Substitutions at the interface of a minibinder and ribosomal protein uL16

The starting design is a 72-residue minibinder that lays its second and third helices against a largely helical face of large ribosomal subunit protein uL16. All structures and binding changes described here are computed predictions, not experimental observations.

Target: MLQPKRTKFRKTHKGRNRGLANSGNEVSFGTFGLKATSRGQLTARQIEAARRAMTRHVKRQGKIWIRVFPDKPITEKPLEVRMGKGKGNVEYWVCPIQPGKVLYEMDGVPEALAREAFALAAAKLSVQTTFVIKTVM

Starting design: MFSNERYGDIGGEIKEYLVKRAKEEGLSPVETLAADFAVARDLVQMTGSLELEGELFDAQDEVADEFIEAVQ

Backbone model:
Amino acid sequence: MLQPKRTKFRKTHKGRNRGLANSGNEVSFGTFGLKATSRGQLTARQIEAARRAMTRHVKRQGKIWIRVFPDKPITEKPLEVRMGKGKGNVEYWVCPIQPGKVLYEMDGVPEALAREAFALAAAKLSVQTTFVIKTVM
Amino acid sequence: MFSNERYGDIGGEIKEYLVKRAKEEGLSPVETLAADFAVARDLVQMTGSLELEGELFDAQDEVADEFIEAVQ
Repeated sequence: MLQPKRTKFRKTHKGRNRGLANSGNEVSFGTFGLKATSRGQLTARQIEAARRAMTRHVKRQGKIWIRVFPDKPITEKPLEVRMGKGKGNVEYWVCPIQPGKVLYEMDGVPEALAREAFALAAAKLSVQTTFVIKTVM
Repeated sequence: MFSNERYGDIGGEIKEYLVKRAKEEGLSPVETLAADFAVARDLVQMTGSLELEGELFDAQDEVADEFIEAVQ
């Protein structure tokens, strides 16, 4: 039979599933949030461009929180440079995004202004998003 | 002259169109503009060019500032 004792030690490592919905999936700091509805990667440039668009639109009203950080390096080997050995150089950084992740939060502004600011920010991002309001229980 | 409308006279027509579309969709004109920006972003990102993406983002910010002043 195919059940050595080591199987018992390992049969539950799937049970450590951390659930995509359990981390960073709810508005925690502000009143409004921008939540991803699709899967993808956000580059550091996209994250900063979205932050700038929101800040420009709300100016000095309210406060903005950034819930994503581009901590994954992406290496690329240009087609013009053939390196038969070694890894490519780091060209840019990304944050992997799963559906349900809150990307940004905002507070201290009217809802209409937050919707517009987030819409302009979403135009910089490579994932689909939706506007959410903090659930108060 | 008649064929060179890409610079001056298109802005008024785009504004009117975006305002009309915003009413039909229940969005503000700014939200509707942002949706069109997202289409342009997708096209530029298909090229894989980080330089073009950066130029697009700067242009989007400039257009948004002008549009927002115009619809207030």

Binder helix 2 runs along the target from Glu116 to Leu125, resting small and nonpolar side chains on Ala119, Leu120 and Ala123. Helix 3 sets Phe57 between target Gln46 and Lys124 and presents acidic groups to target Lys124 and Arg56. Each variant carries substitutions in the binder and is compared with the running best, initially the starting design.

The first variant combines Ser28Asn, Leu50Glu and Phe57Tyr. Ser28, in a loop, hydrogen-bonds to target Glu116; Leu50 grazes target Arg45 and Tyr92; Phe57 lies against target Arg45, Gln46, Ala49 and Lys124. The combination is predicted to impair binding severely. No reliable bound arrangement emerges, so the cause is uncertain, though polar groups replacing nonpolar ones may be costly to bury.

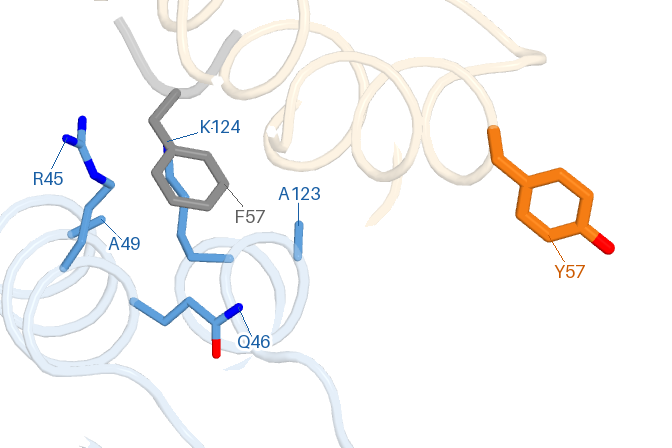
Phe57Tyr overlaid on the earlier pose near target Gln46, Ala49 and Lys124, with the old side chain gray, the new one orange and target residues blue. Throughout, dashed lines are the polar contacts of just the one model drawn; the text follows the consensus of the predictions, so the two can differ.

Arg41Tyr, Phe57Glu and Asp65Glu come next. Besides the Phe57 packing, they involve the hydrogen bonds from Arg41 to the target backbone at Ala122, Ala123 and Leu125, and the Asp65 salt bridge to target Arg56. The calculation strongly disfavors this variant and cannot place it with confidence. A carboxylate in place of a packed ring is one plausible cause.

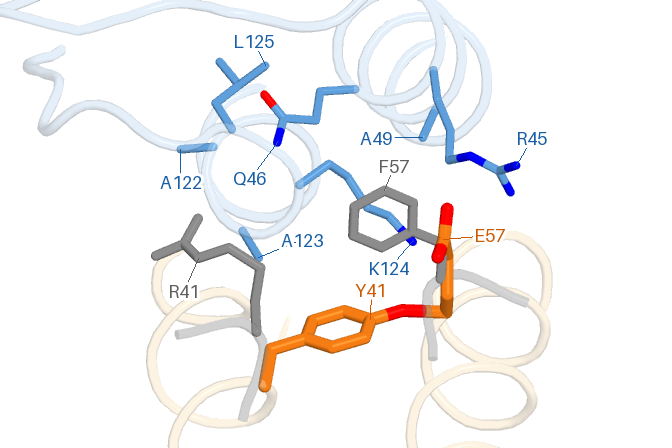
Phe57Glu and Arg41Tyr overlaid on the earlier pose, near target Gln46, Ala49 and Ala122 through Leu125.

Ala38Tyr and Gln45His alter helix 2, where Ala38 rests on target Ala123 and Gln45 brushes target Gln46 and Ser126. The modelled interface deteriorates. Tyr38 covers target Ala122 and Ala123 and hydrogen-bonds to the Ala119 backbone, while His45 only skims target Ser126. The added contacts do not explain the decline.

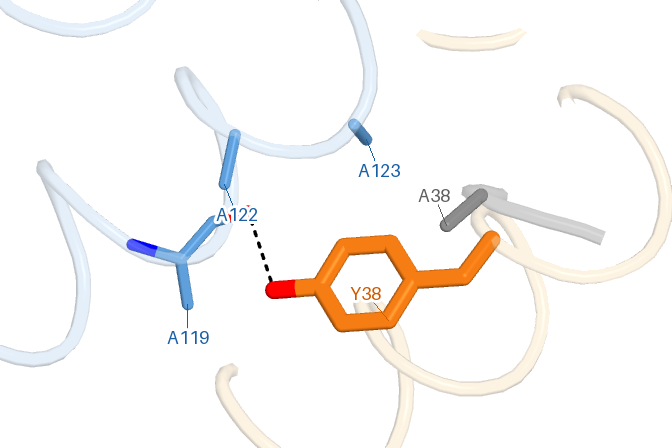
Ala38Tyr beside target Ala119, Ala122 and Ala123.

Gln45Gly removes that lightly engaged glutamine side chain, and Glu53Arg replaces a hydrogen-bond partner of target Gln46. The pair is computed to be highly unfavorable, with no dependable pose. Glycine may weaken the helix, and arginine may be repelled by nearby target Arg45.

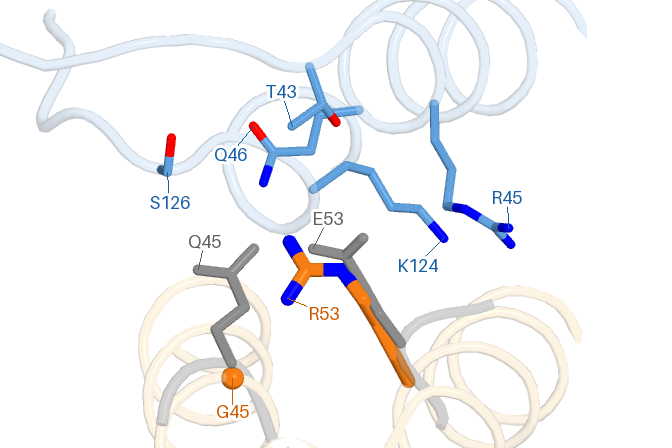
Glu53Arg and Gln45Gly overlaid on the earlier pose, near target Arg45, Gln46 and Ser126.

Ser28Val, Ala38Leu and Leu50Arg change the residues facing target Glu116, Ala123 and the Arg45–Tyr92 patch, respectively. They are predicted to diminish binding sharply, and the binder's placement becomes uncertain. A lost hydroxyl, crowding and like-charge repulsion could each contribute.

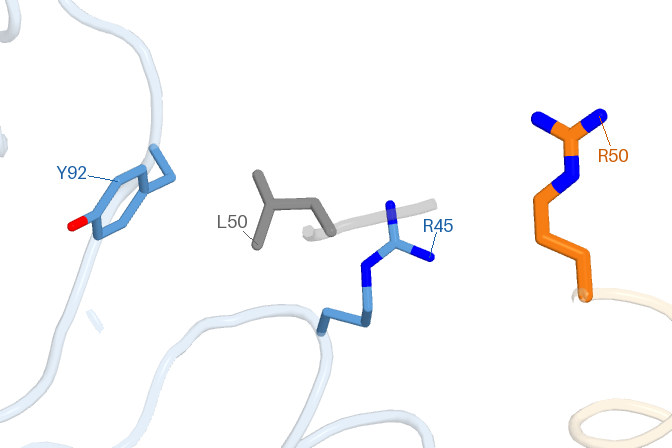
Leu50Arg overlaid on the earlier pose beside target Arg45 and Tyr92.

Gln45Met, Leu50Met and Gly54Asp affect residues that scarcely reach the target, near its Gln46, Ser126, Tyr92 and Arg45. The modelled interface improves, and this variant becomes the running best. Met45 now lies against target Gln46 and Ser126, Met50 meets target Tyr92, and Asp54 forms a salt bridge with target Arg45, which loses its contact with binder Phe57. Flexible nonpolar chains and a complementary charge seem to fill out a loose edge, although their contributions cannot be separated.

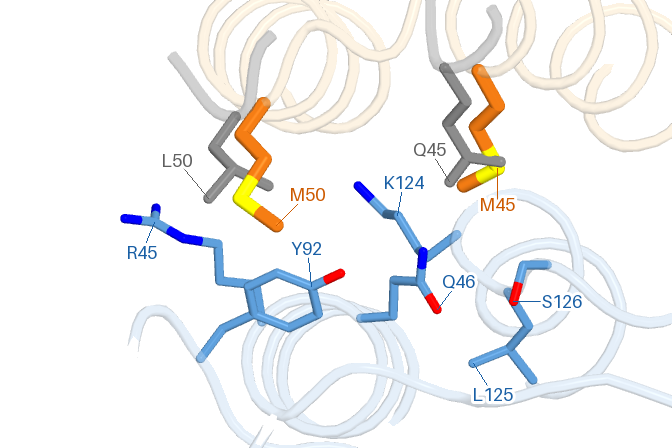
Gln45Met and Leu50Met among target Arg45, Gln46, Tyr92 and Ser126.

On this background, Ala38Lys, Met45Ile and Asp65Glu replace the partners of target Ala123, of Gln46 and Ser126, and of Arg56. The set is disfavored by the calculation. Lys38 makes only glancing contact, Ile45 retains target Ser126 but not Gln46, and Glu65 finds no stable partner. Looser packing along helix 2 may be responsible.

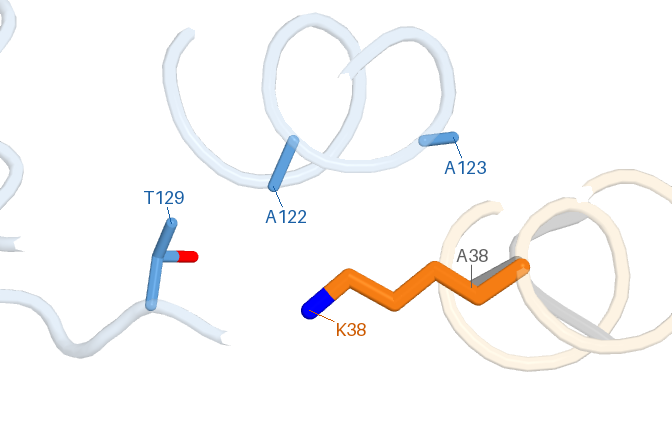
Ala38Lys near target Ala122, Ala123 and Thr129.

Ala38Trp is paired with Glu53Gln, changing the contact with target Ala123 and the hydrogen bond to target Gln46. Together they are predicted to impair binding greatly. Trp38 covers target Ala122 and Ala123, but Gln53 hardly reaches target Gln46, and binder Phe57 and Gln60 lose contacts. The bulky indole may disturb the seating of helix 3, or the missing charge may matter.

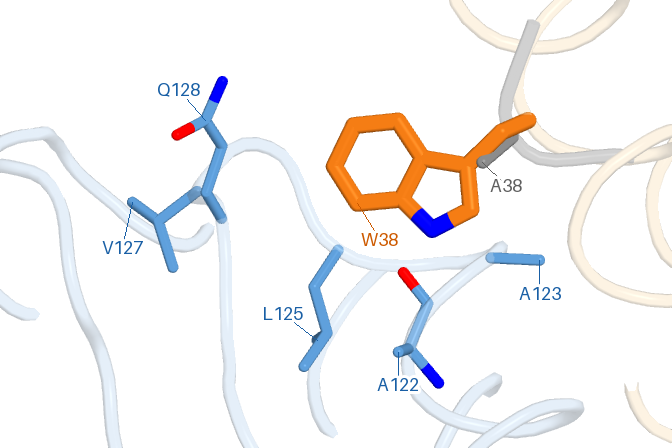
Ala38Trp near target Ala122, Ala123 and Leu125.

Phe37His and Asp61Glu involve the ring on target Leu120 and the salt bridge to target Lys124. The result is computed to be unfavorable. Glu61 pairs with both Arg56 and Lys124 of the target, yet His37 leaves target Leu120, and the backbone hydrogen bond from Phe57 to target Lys124 disappears. Extra charge pairing apparently fails to repay these losses.

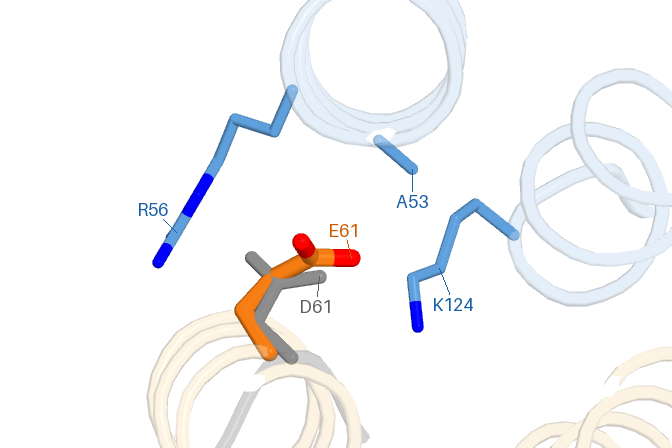
Asp61Glu with target Ala53, Arg56 and Lys124.

Another variant carries Ala34Thr, Arg41Gln and Met50Ala. Ala34 sits on target Ala119 and Leu120, Arg41 bonds to the target backbone at Ala122 and Leu125, and Met50 touches target Tyr92. The modelled interface deteriorates markedly. Thr34 keeps the same neighbors, but Gln41 bonds instead to the backbone of target Lys124, Ala50 shifts to target Arg45, and binder Phe37 and Ala38 lose their original partners. This suggests that helix 2 has slipped.

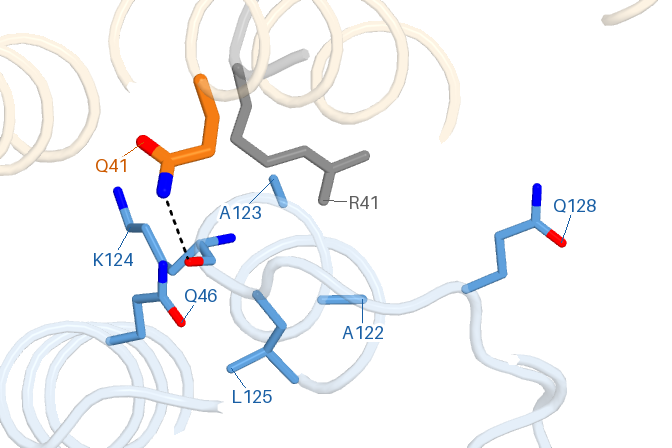
Arg41Gln beside target Ala122 through Leu125.

Ser28Lys, Glu31Gln and Phe57Met alter the hydrogen bond to target Glu116, the packing around target Arg115, and the ring between target Gln46 and Lys124. A large loss of binding is predicted. Lys28 and Gln31 largely disengage, while Met57 holds target Ala49 and Lys124 but misses Gln46. Both helices appear less well supported.

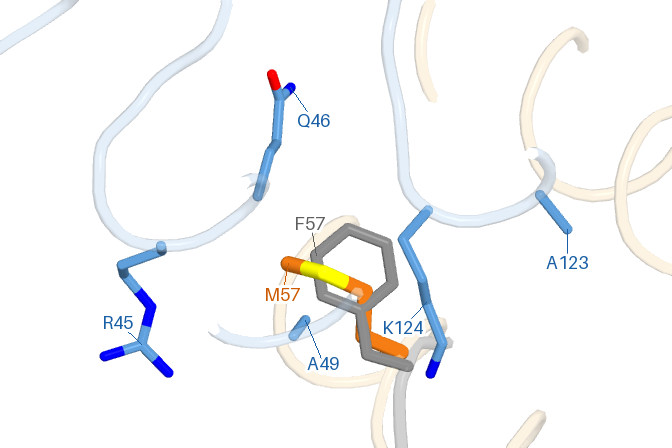
Phe57Met among target Gln46, Ala49 and Lys124.

Phe57Met recurs with Ala38Pro, at the position facing target Ala123. This pair is heavily disfavored by the calculation, which yields no trustworthy complex. Proline lacks the amide hydrogen needed within a helix and probably distorts helix 2, adding to any cost of removing the ring.

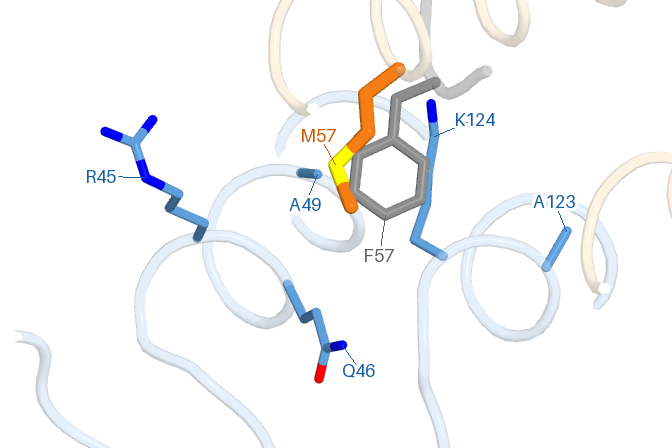
Phe57Met with target Arg45, Gln46, Ala49 and Lys124.

Arg41Lys and Asp65Glu preserve charge at the sites bonded to the backbone of target Ala122 and Leu125 and to target Arg56. They are predicted to boost binding, and both enter the running best. Lys41 keeps the hydrogen bond to target Leu125 and nestles against it and Ala123, while Met45 also reaches target Leu125. Glu65 has no persistent contact, so a closer fit of the slimmer lysine is a plausible explanation, though neither substitution is tested alone.

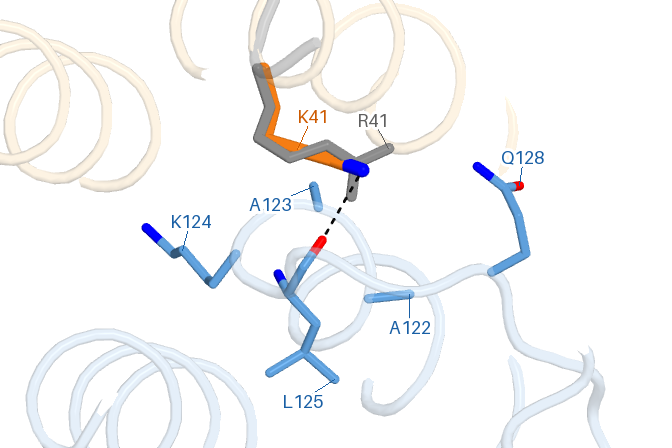
Arg41Lys beside target Ala122, Ala123 and Leu125.

Ala34Met and Ala64Glu replace an alanine seated on target Ala119 and Leu120 and another just within reach of Leu120. They are computed to be very unfavorable, leaving the binding geometry unresolved. Methionine may not fit between the helices, and glutamate brings charge toward a nonpolar patch.

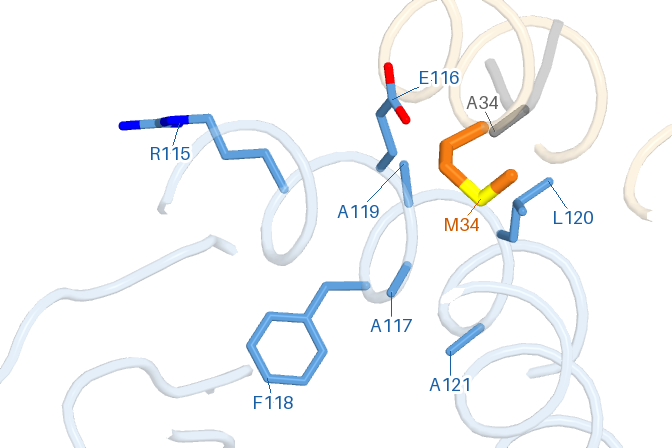
Ala34Met overlaid on the earlier pose near target Glu116, Ala119 and Leu120.

Glu31Asp and Glu53Asp shorten the acids that lie against target Arg115 and Glu116 and hydrogen-bond to target Gln46, respectively. The change is predicted to diminish binding drastically. No convincing pose is found, but lost reach and the lower helix propensity of aspartate are reasonable suspects.

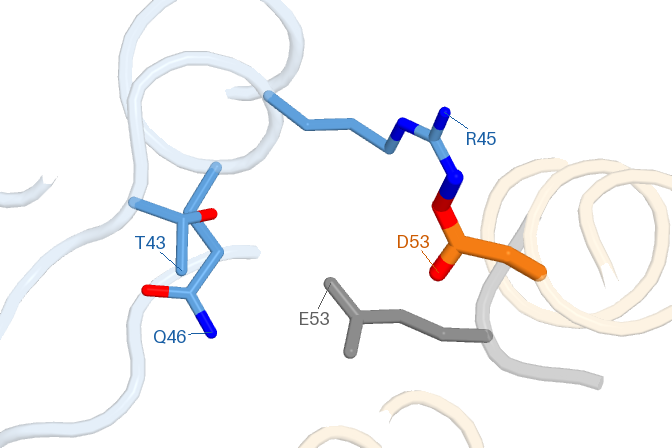
Glu53Asp near target Thr43, Arg45 and Gln46.

Ser28Asn and Glu53Tyr exchange the hydrogen-bond partners of target Glu116 and Gln46. Here the modelled interface deteriorates steeply. Both new residues maintain those bonds, but Val30 loses target His57, and Glu31 loses target Arg115 and Glu116. The start of helix 2 may be displaced even though the bonds survive.

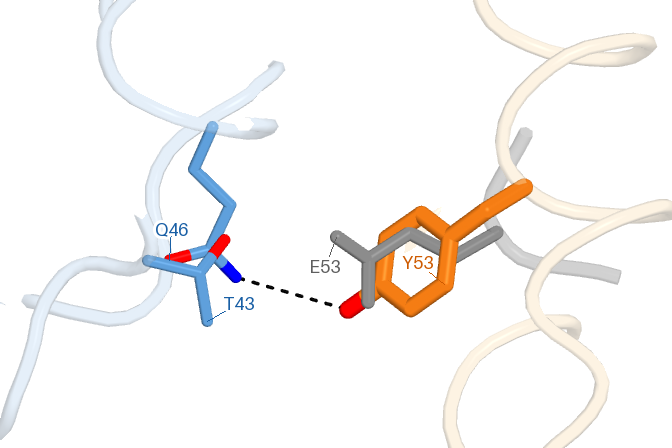
Glu53Tyr beside target Thr43 and Gln46.

Phe2Leu changes a loop residue with no lasting target contact, and Ile68Lys a helix 3 residue resting on target His57. The calculation favors the pair, which joins the running best. Lys68 retains the packing and adds a hydrogen bond to target His57, and Glu65 now leans on target Arg56. Lysine's nonpolar stem and polar tip seem suited to this site, although Leu2, still disengaged, could help indirectly.

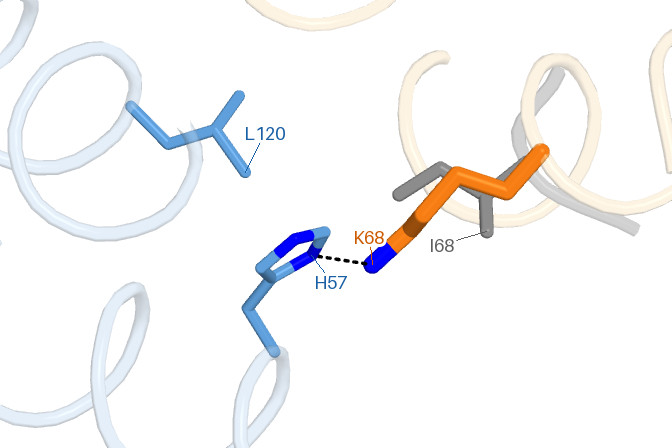
Ile68Lys with target His57 and Leu120.

Val30Gly and Phe37Arg replace residues that cover target Leu120, the valine also touching target His57 and Glu116. The substitutions are predicted to impair binding profoundly, and no well-defined complex results. Stripping nonpolar cover from that leucine is a likely cause.

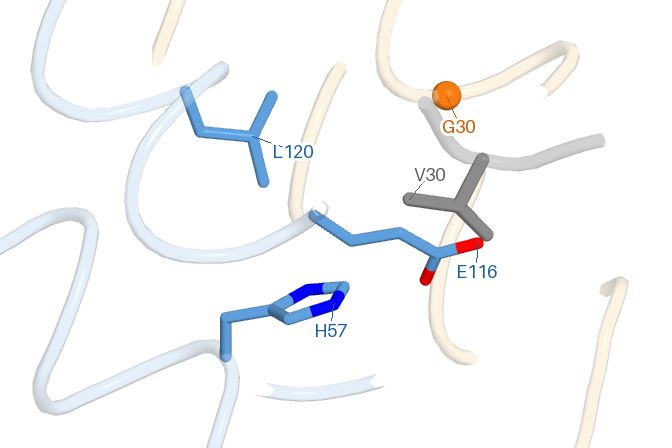
Val30Gly near target His57, Glu116 and Leu120.

The overall best design carries Phe2Leu, Arg41Lys, Gln45Met, Leu50Met, Gly54Asp, Asp65Glu and Ile68Lys. Its interface is confidently modelled, and the calculation strongly favors it over the start.

Final design: MLSNERYGDIGGEIKEYLVKRAKEEGLSPVETLAADFAVAKDLVMMTGSMELEDELFDAQDEVAEEFKEAVQ

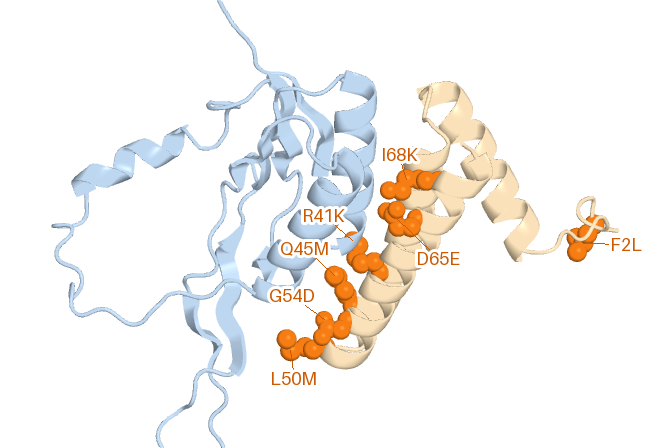
The final complex, with the target pale blue, the binder pale orange and side chains that differ from the start as orange spheres.

Because substitutions always come in groups, preferences at single positions are inferences. The predictions favor a close nonpolar fit over target Ala119, Leu120 and Ala123, supplied by binder Val30, Phe37 and the small Ala34 and Ala38, together with Phe57 between target Gln46 and Lys124. Around this center they favor keeping binder Ser28 and Glu31 by target Glu116, Glu53 by target Gln46, and Gln60 and Asp61 by target Lys124.

The predicted gains lie mostly at the margins: methionines at binder positions 45 and 50 to reach target Leu125, Ser126 and Tyr92, an acid at 54 for target Arg45, and lysines at 41 and 68 that both pack and hydrogen-bond, at target Leu125 and His57. The predictions disfavor variants that enlarge the interface alanines, replace either interface phenylalanine, alter Ser28, Glu31 or Glu53, remove the positive charge at 41, or introduce glycine or proline into helix 2.